The target is an Immunity protein 35 domain-containing protein from Amycolatopsis sp. CA-230715.

Target sequence: MLIEKCSRYYRDTLTDFTEGTRMTTEELDDLARAAVDNKPRMFSIYGTLRRYPEEPVIGWGMEFPDGDGTIFRFLGSSGIHTSESPERVFKLQQVIADVDFTWL

Starting nanobody, numbered sequentially along the chain: EVQLQESGGGLVQAGGSLRLSCAASGSLSNVYYQGWYRQAPGKQREVVAVIDPDGYGYYVDSVKGRFTISRDNAKNTVYLQMNSLKPEDTAVYYCNVQFNDEDGTEEWGKGTLVTVSS

Structure prediction before any mutation:
């Protein structure tokens, strides 16, 4: 499947690729459809810090399909959080902050 | 690269105490949180306590008042003092560092077993 082929492209160095035929128009149409059908689910976590209850916090994340991981970032942060699931991100943030979770 | 090594696990009777240690090798810059997670048999790994860069500890409700997380920056070590232990605290305890970096780097220890007998 084209999604499985895409995973190979980003895993490997350029020296690991073999020559192949140019993708057909049909294969490119299938890839465009896959980008829509398999897009990550977005979510937000927002609320206030427990240590500083006057301070608002908000962040956004994406859950990649088929257990392919989760990324999350607080507004203004230079870094990201990675996790196996949005639930794990939320459970950690609930310990540190008074937050709610919403799918977008 | 940072490597984490837990110690201090063991067998203790209910009501007893243990102190877990997590020594880090390597640089600990740009850290979001350091913490302790636990995994009981047949259950998902769950957060227990975390400590922020300012040294403030945060706890899940089931351990508040019984467990204390602390850090010794000179020794590059995080501790979990566990008092008033209950059989339901029986689990493998893992230390963890979550970095504030562009790759979302996270490091785990190999775990230390805590068994609380009734």

All structures and binding changes described here are computed predictions, not measurements.

## Mutant 1

The starting nanobody, the first template, receives three mutations: D to E at position 52, Y to W at position 56 and D to W at position 103. In CDR2, D52 forms a salt bridge with target R51, and Y56 rests against the same arginine. D103, in CDR3, only grazes target I80 and T82.

The mutant ranks better and becomes the template. E52 keeps the salt bridge, W56 still lies against R51, and W103 makes only light contact. A broader ring may cover the arginine more fully, but the gain cannot be assigned to any one mutation.

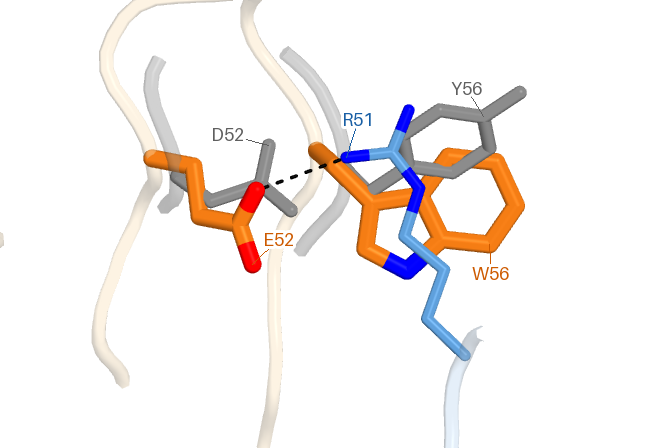
Y to W at position 56 and D to E at position 52 beside target R51, with old side chains gray, new ones orange and target residues blue. Dashes in these pictures mark polar contacts in a single prediction; the text goes by what most predictions agree on, which may be fewer bonds.

## Mutant 2

Here the mutations are Y to T at position 59 and D to P at position 101. Y59 brushes target V95 from CDR2, while D101 in CDR3 makes a backbone-to-backbone hydrogen bond with target I80.

This pair ranks worse and is dropped. T59 remains peripheral, and binder V47 gains contact with V95. P101 sits against target G79 and I80 without the hydrogen bond, and binder N100 loses its own bond to G79. Proline restricts the backbone and has no amide hydrogen, so it may disturb how this loop meets the target.

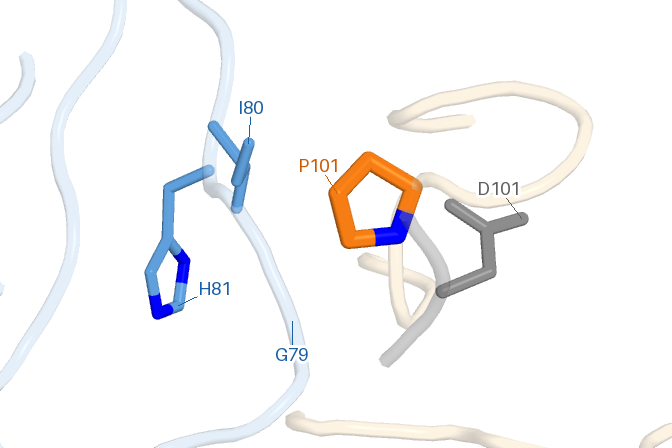
D to P at position 101, with target G79, I80 and H81.

## Mutant 3

This mutant combines Y to V at position 32, Y to R at position 58 and E to D at position 102. Y32, in CDR1, hydrogen-bonds to target S77 and the G79 backbone, and contacts G79 and H81. Y58, in CDR2, covers target V95 and I96. E102 just reaches target I80.

It ranks far worse, and the model cannot place it reliably on the target. Losing two well-connected tyrosines is a plausible cause, particularly since one is replaced by a positive charge facing a hydrophobic patch near target R51.

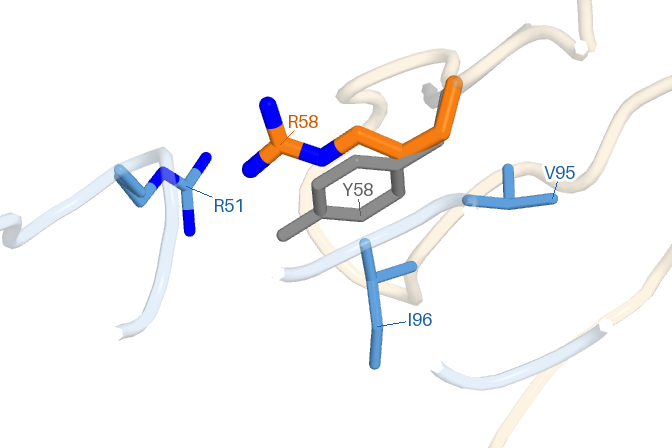
Y to R at position 58, with target R51, V95 and I96.

## Mutant 4

Two aromatic residues are exchanged: Y to F at position 33 and F to W at position 99. Y33 leans on target I96 from CDR1, and F99 in CDR3 skims target I80.

The ranking is about the same, so the template stays. F33 and W99 make the same contacts as their predecessors, though binder Y32 lets go of target G79. The ring at position 33 seems to matter more than its hydroxyl.

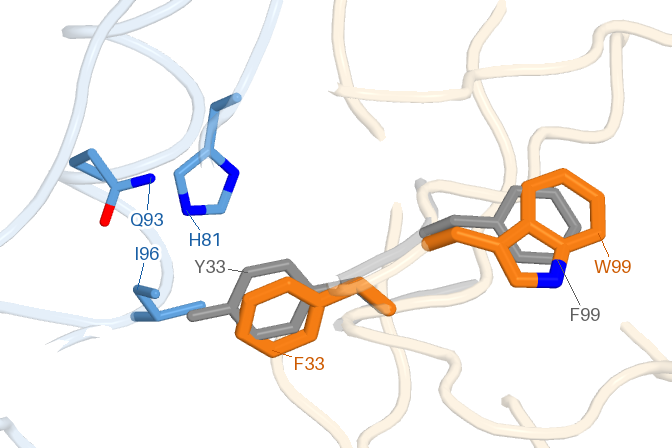
Y to F at position 33 and F to W at position 99, with target H81, Q93 and I96.

## Mutant 5

The mutations are V to Q at position 50 and G to S at position 104. V50, in CDR2, sits against target I96, and the backbone of G104, in CDR3, hydrogen-bonds to target T82.

Together they rank worse. Q50 only skirts the target's hydrophobic L92, V95 and I96, probably a poor setting for a polar amide. S104 bonds to the target I80 backbone and contacts H81. Binder V47, E102 and W103 gain contacts, but Y32 and N100 lose their bonds to target G79, so either mutation could be responsible.

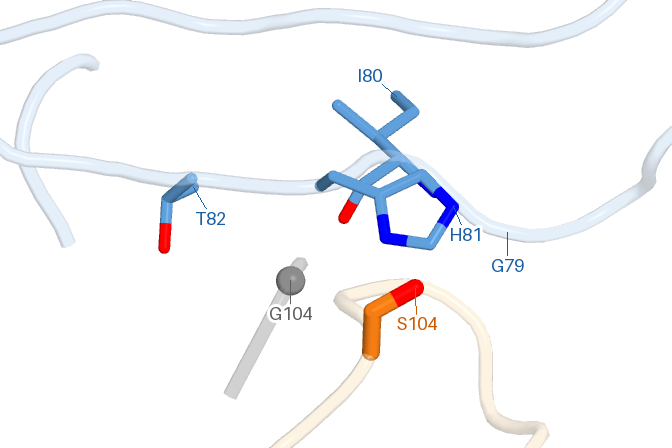
G to S at position 104, with target G79, I80, H81 and T82.

## Mutant 6

CDR2 takes D to K at position 54 and Y to F at position 58. D54 forms a salt bridge with target R51, and Y58 lies over target V95 and I96.

The result ranks far worse. F58 keeps both hydrophobic contacts and also reaches R51, whereas K54 merely brushes target Y52. Both salt bridges to R51 disappear, including the one from the unmutated binder E52. Placing a positive charge beside the arginine is the likelier cause.

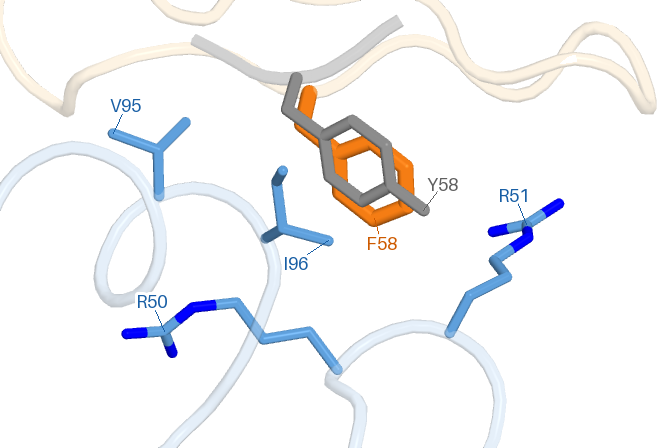
Y to F at position 58, with target R50, R51, V95 and I96.

## Mutant 7

This mutant carries Y to S at position 32, W to Y at position 56 and E to Y at position 106. In the template, Y32 engages target S77, G79 and H81, W56 covers target R51, and E106 in CDR3 forms a salt bridge with target R88.

It ranks worse. The nanobody shifts on the target: S32 has no lasting contact, Y56 stays against R51, and Y106 only grazes target H81 and L92. Framework residue Q44 picks up target E84 and R88, but binder V50, N100 and D101 lose contacts. Removing two polar anchors at once may be what lets the nanobody slide.

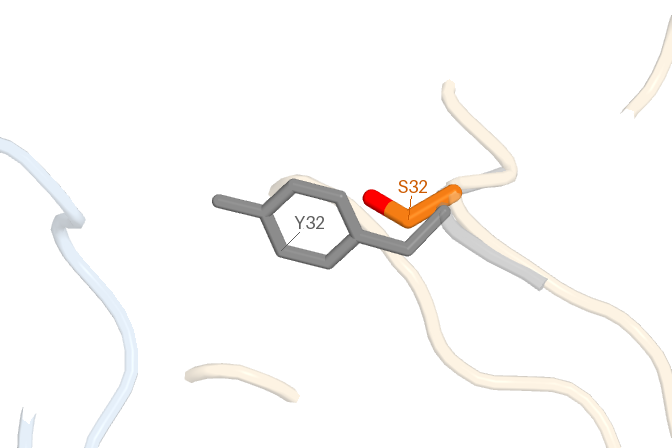
Y to S at position 32, with the old binder laid onto the new pose and no target residue near enough to draw.

## Mutant 8

A single mutation, W to I at position 56, replaces the ring that rests against target R51.

The mutant ranks worse. Binder I56 still touches the arginine, so contact alone is evidently not enough. An aromatic face can attract the positive guanidinium group through a cation–π interaction, which isoleucine cannot offer. This probably favors W56, which stays.

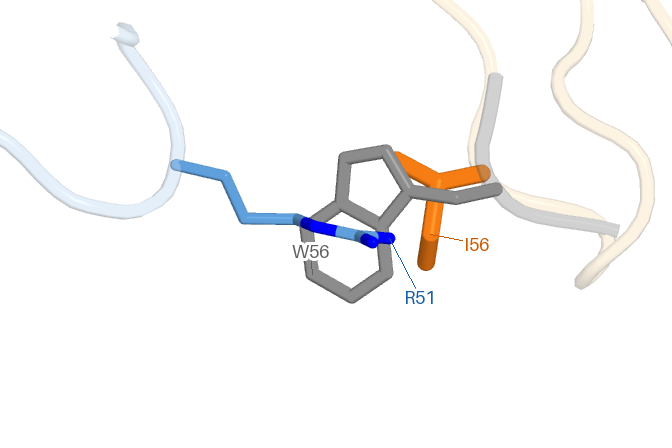
W to I at position 56, with target R51.

## Mutant 9

The mutation is N to I at position 96, at the base of CDR3, where the asparagine has no consistent contact with the target.

The ranking hardly moves, and the template is kept. The new isoleucine only just reaches target R88. It seems too short to add useful buried surface from this position.

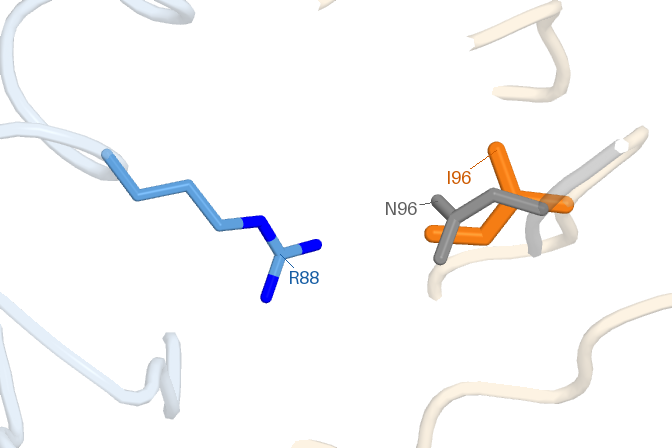
N to I at binder position 96, with target R88.

## Mutant 10

Y to H at position 59 is paired with N to W at position 96. Y59 lightly touches target V95, and N96 makes no regular contact.

This mutant ranks better, and both mutations enter the template. H59 is as peripheral as the tyrosine, but W96 now reaches target L92. In the framework, Y37 gains a hydrogen bond to target R88 and V47 gains contact with V95. The tryptophan probably fills space that isoleucine could not, although this pair alone does not establish that.

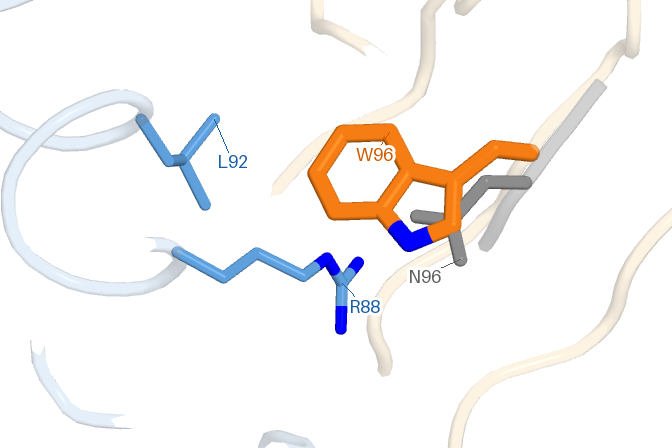
N to W at binder position 96, with target R88 and L92.

## Mutant 11

The mutations are Y to W at position 58 and F to R at position 99. Y58 covers target V95 and I96, while F99 has only a glancing contact with target I80.

The combination ranks far worse, with no trustworthy placement on the target. Tryptophan may be too bulky at position 58, or arginine at position 99 may unsettle CDR3. There are no reliable contacts to distinguish these explanations.

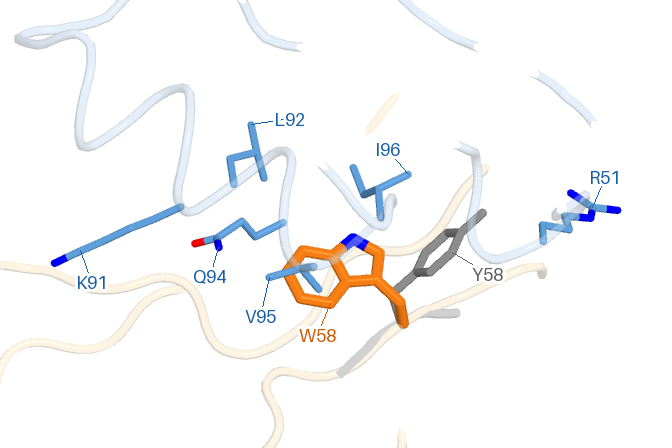
Y to W at position 58, laid onto the template's pose, with target R51, K91, L92, Q94, V95 and I96.

## Mutant 12

G to L at position 104 adds a side chain where the glycine backbone hydrogen-bonds to target T82.

It ranks better and takes over as the template. L104 nestles against target G79, I80 and H81. Binder Q98 gains a hydrogen bond to H81, E102 pairs its backbone with that of I80, and V50 reaches target V95. The T82 bond goes, as do binder Y32's hydrogen bonds and close contact with H81. The new hydrophobic contact and the CDR3 bonds apparently outweigh those losses.

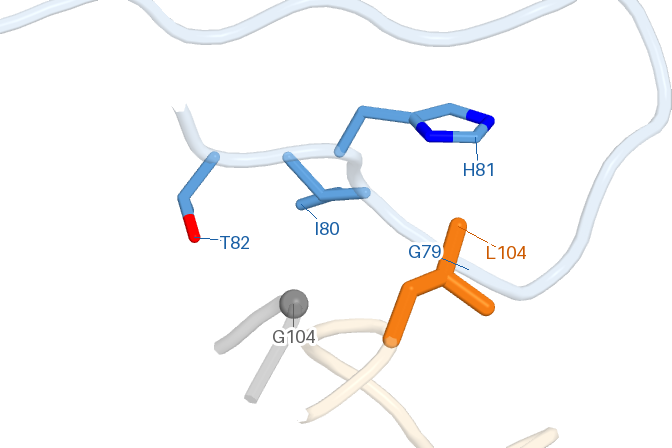
G to L at position 104, with target G79, I80, H81 and T82.

## Mutant 13

Three tyrosines are replaced: Y to L at position 32, Y to N at position 33 and Y to I at position 58. Y32 now only brushes target H81, Y33 contacts target I96, and Y58 spans target V95 and I96.

This mutant ranks far worse. Neither L32 nor N33 keeps a stable contact, I58 reaches only V95, and binder V50 loses both V95 and I96. Target I96 is thus stripped of its three partners, which likely explains much of the drop.

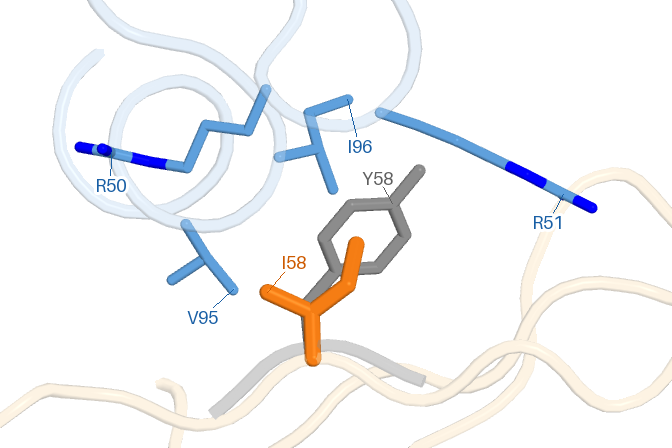
Y to I at position 58, with target R50, R51, V95 and I96.

## Mutant 14

W to N at position 96 restores the starting residue in place of the tryptophan that contacts target L92.

The reversion ranks worse, so W96 stays. N96 again fails to engage the target. Binder V50 also loses target V95 and I96, and Q98 loses its bond to target H81. This isolates the value of the tryptophan, which appears to steady neighboring contacts as well as making its own.

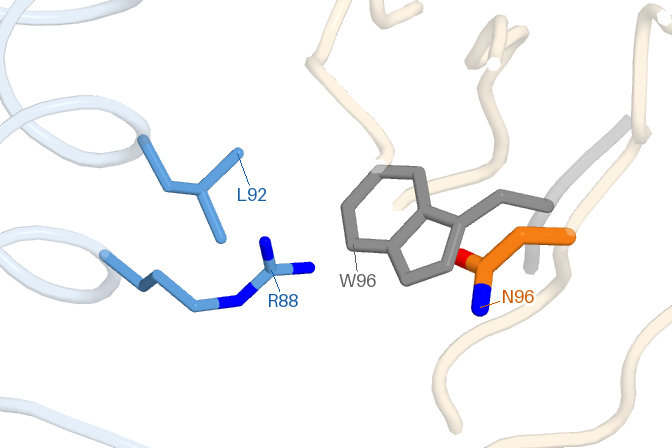
W to N at binder position 96, with target R88 and L92.

## Mutant 15

D to N at position 101 removes a charge from a residue that, in the current template, only skims target G79.

The two designs rank about level, and D101 is retained. N101 makes the same faint contact. With no salt bridge at stake, the charge seems to matter little.

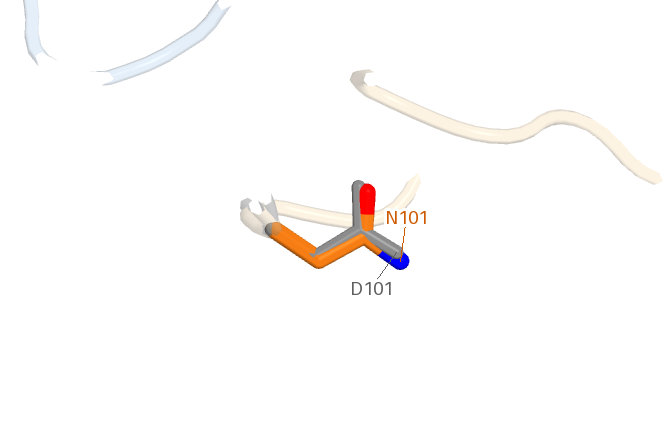
D to N at position 101, with no target residue near enough to draw.

## Mutant 16

This mutant has Y to L at position 32, D to W at position 54 and W to E at position 56. Y32 grazes target H81, D54 forms a salt bridge with target R51, and W56 lies against that arginine.

It ranks worse. L32 and W54 find no steady partner, and E56 makes only slight contact with R51, though binder Y58 gains target R50. Swapping the places of the acid and the ring preserves neither interaction, suggesting that R51 needs each in a particular spot.

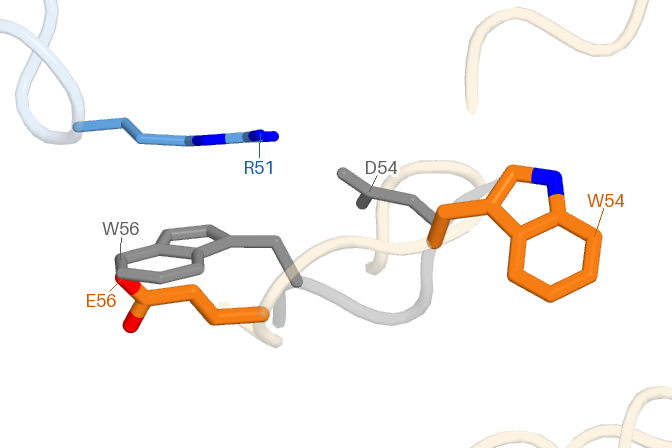
D to W at position 54 and W to E at position 56, with target R51.

## Mutant 17

L to S at position 104 puts a small polar residue where leucine contacts target G79, I80 and H81.

The serine version ranks worse, so the leucine remains. S104 touches only H81, and binder Q98 loses its hydrogen bond to that histidine. Serine is probably too small to cover this stretch of the target.

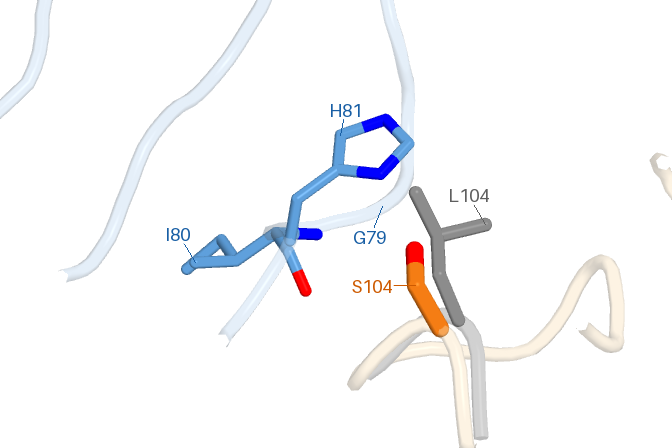
L to S at position 104, with target G79, I80 and H81.

## Mutant 18

Y to F at position 33 accompanies L to I at position 104. Y33 rests against target I96, and L104 against target G79, I80 and H81.

The pair ranks worse and is set aside. Both residues keep these contacts, and I104 even adds a backbone hydrogen bond with I80, but binder Q98 again loses its bond to H81. Since F33 was part of the neutral mutant 4, isoleucine is the likelier cause, though it is not tested alone. Its branching close to the backbone may fit less well.

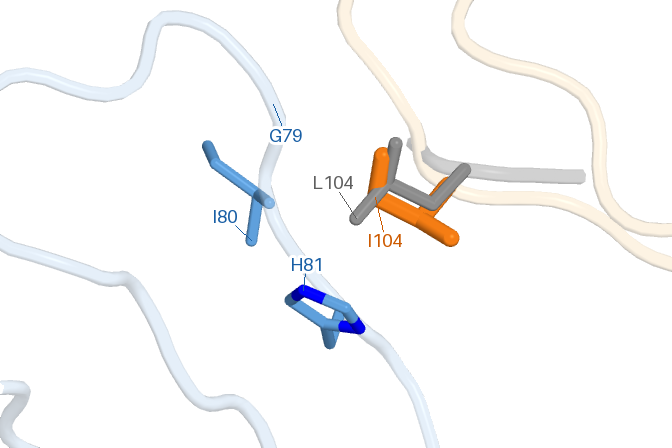
L to I at position 104, with target G79, I80 and H81.

## What the predictions favor

The best design is mutant 12, which ranks far better than the starting nanobody and has a confidently predicted interface. It carries E52, W56, H59, W96, W103 and L104 in place of the starting residues.

Final sequence: EVQLQESGGGLVQAGGSLRLSCAASGSLSNVYYQGWYRQAPGKQREVVAVIEPDGWGYHVDSVKGRFTISRDNAKNTVYLQMNSLKPEDTAVYYCWVQFNDEWLTEEWGKGTLVTVSS

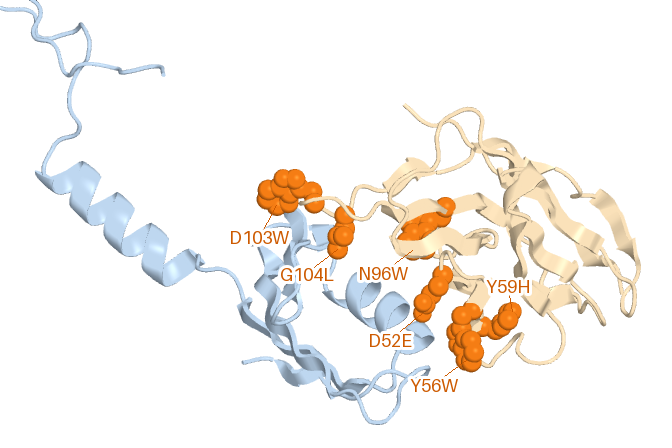
The whole final complex, with the target pale blue, the binder pale orange and side chains that differ from the start as orange spheres.

At target R51, the predictions favor acids at binder positions 52 and 54 and an aromatic ring at 56, where tryptophan outranks isoleucine. Designs that reverse the charge at 54 or swap acid and ring fare poorly.

The target's helical patch of L92, V95 and I96 favors hydrophobic cover from binder Y33, V47, V50, Y58 and W96. Position 96 benefits from a large side chain. Tyrosine is the safest choice at 58, since every mutant altering it ranks far worse, although always alongside other mutations. Polar replacements at 33 and 50 also appear only in lower-ranked designs. Nearby, target R88 takes a salt bridge from binder E106 and a hydrogen bond from Y37.

Along target G79 to T82, the predictions favor leucine at binder position 104 over glycine or serine, and probably over isoleucine. Binder W103 lies against I80 and T82, Q98 hydrogen-bonds to H81, and E102 pairs with the I80 backbone. Position 101 tolerates losing its charge, but proline there is best treated with caution.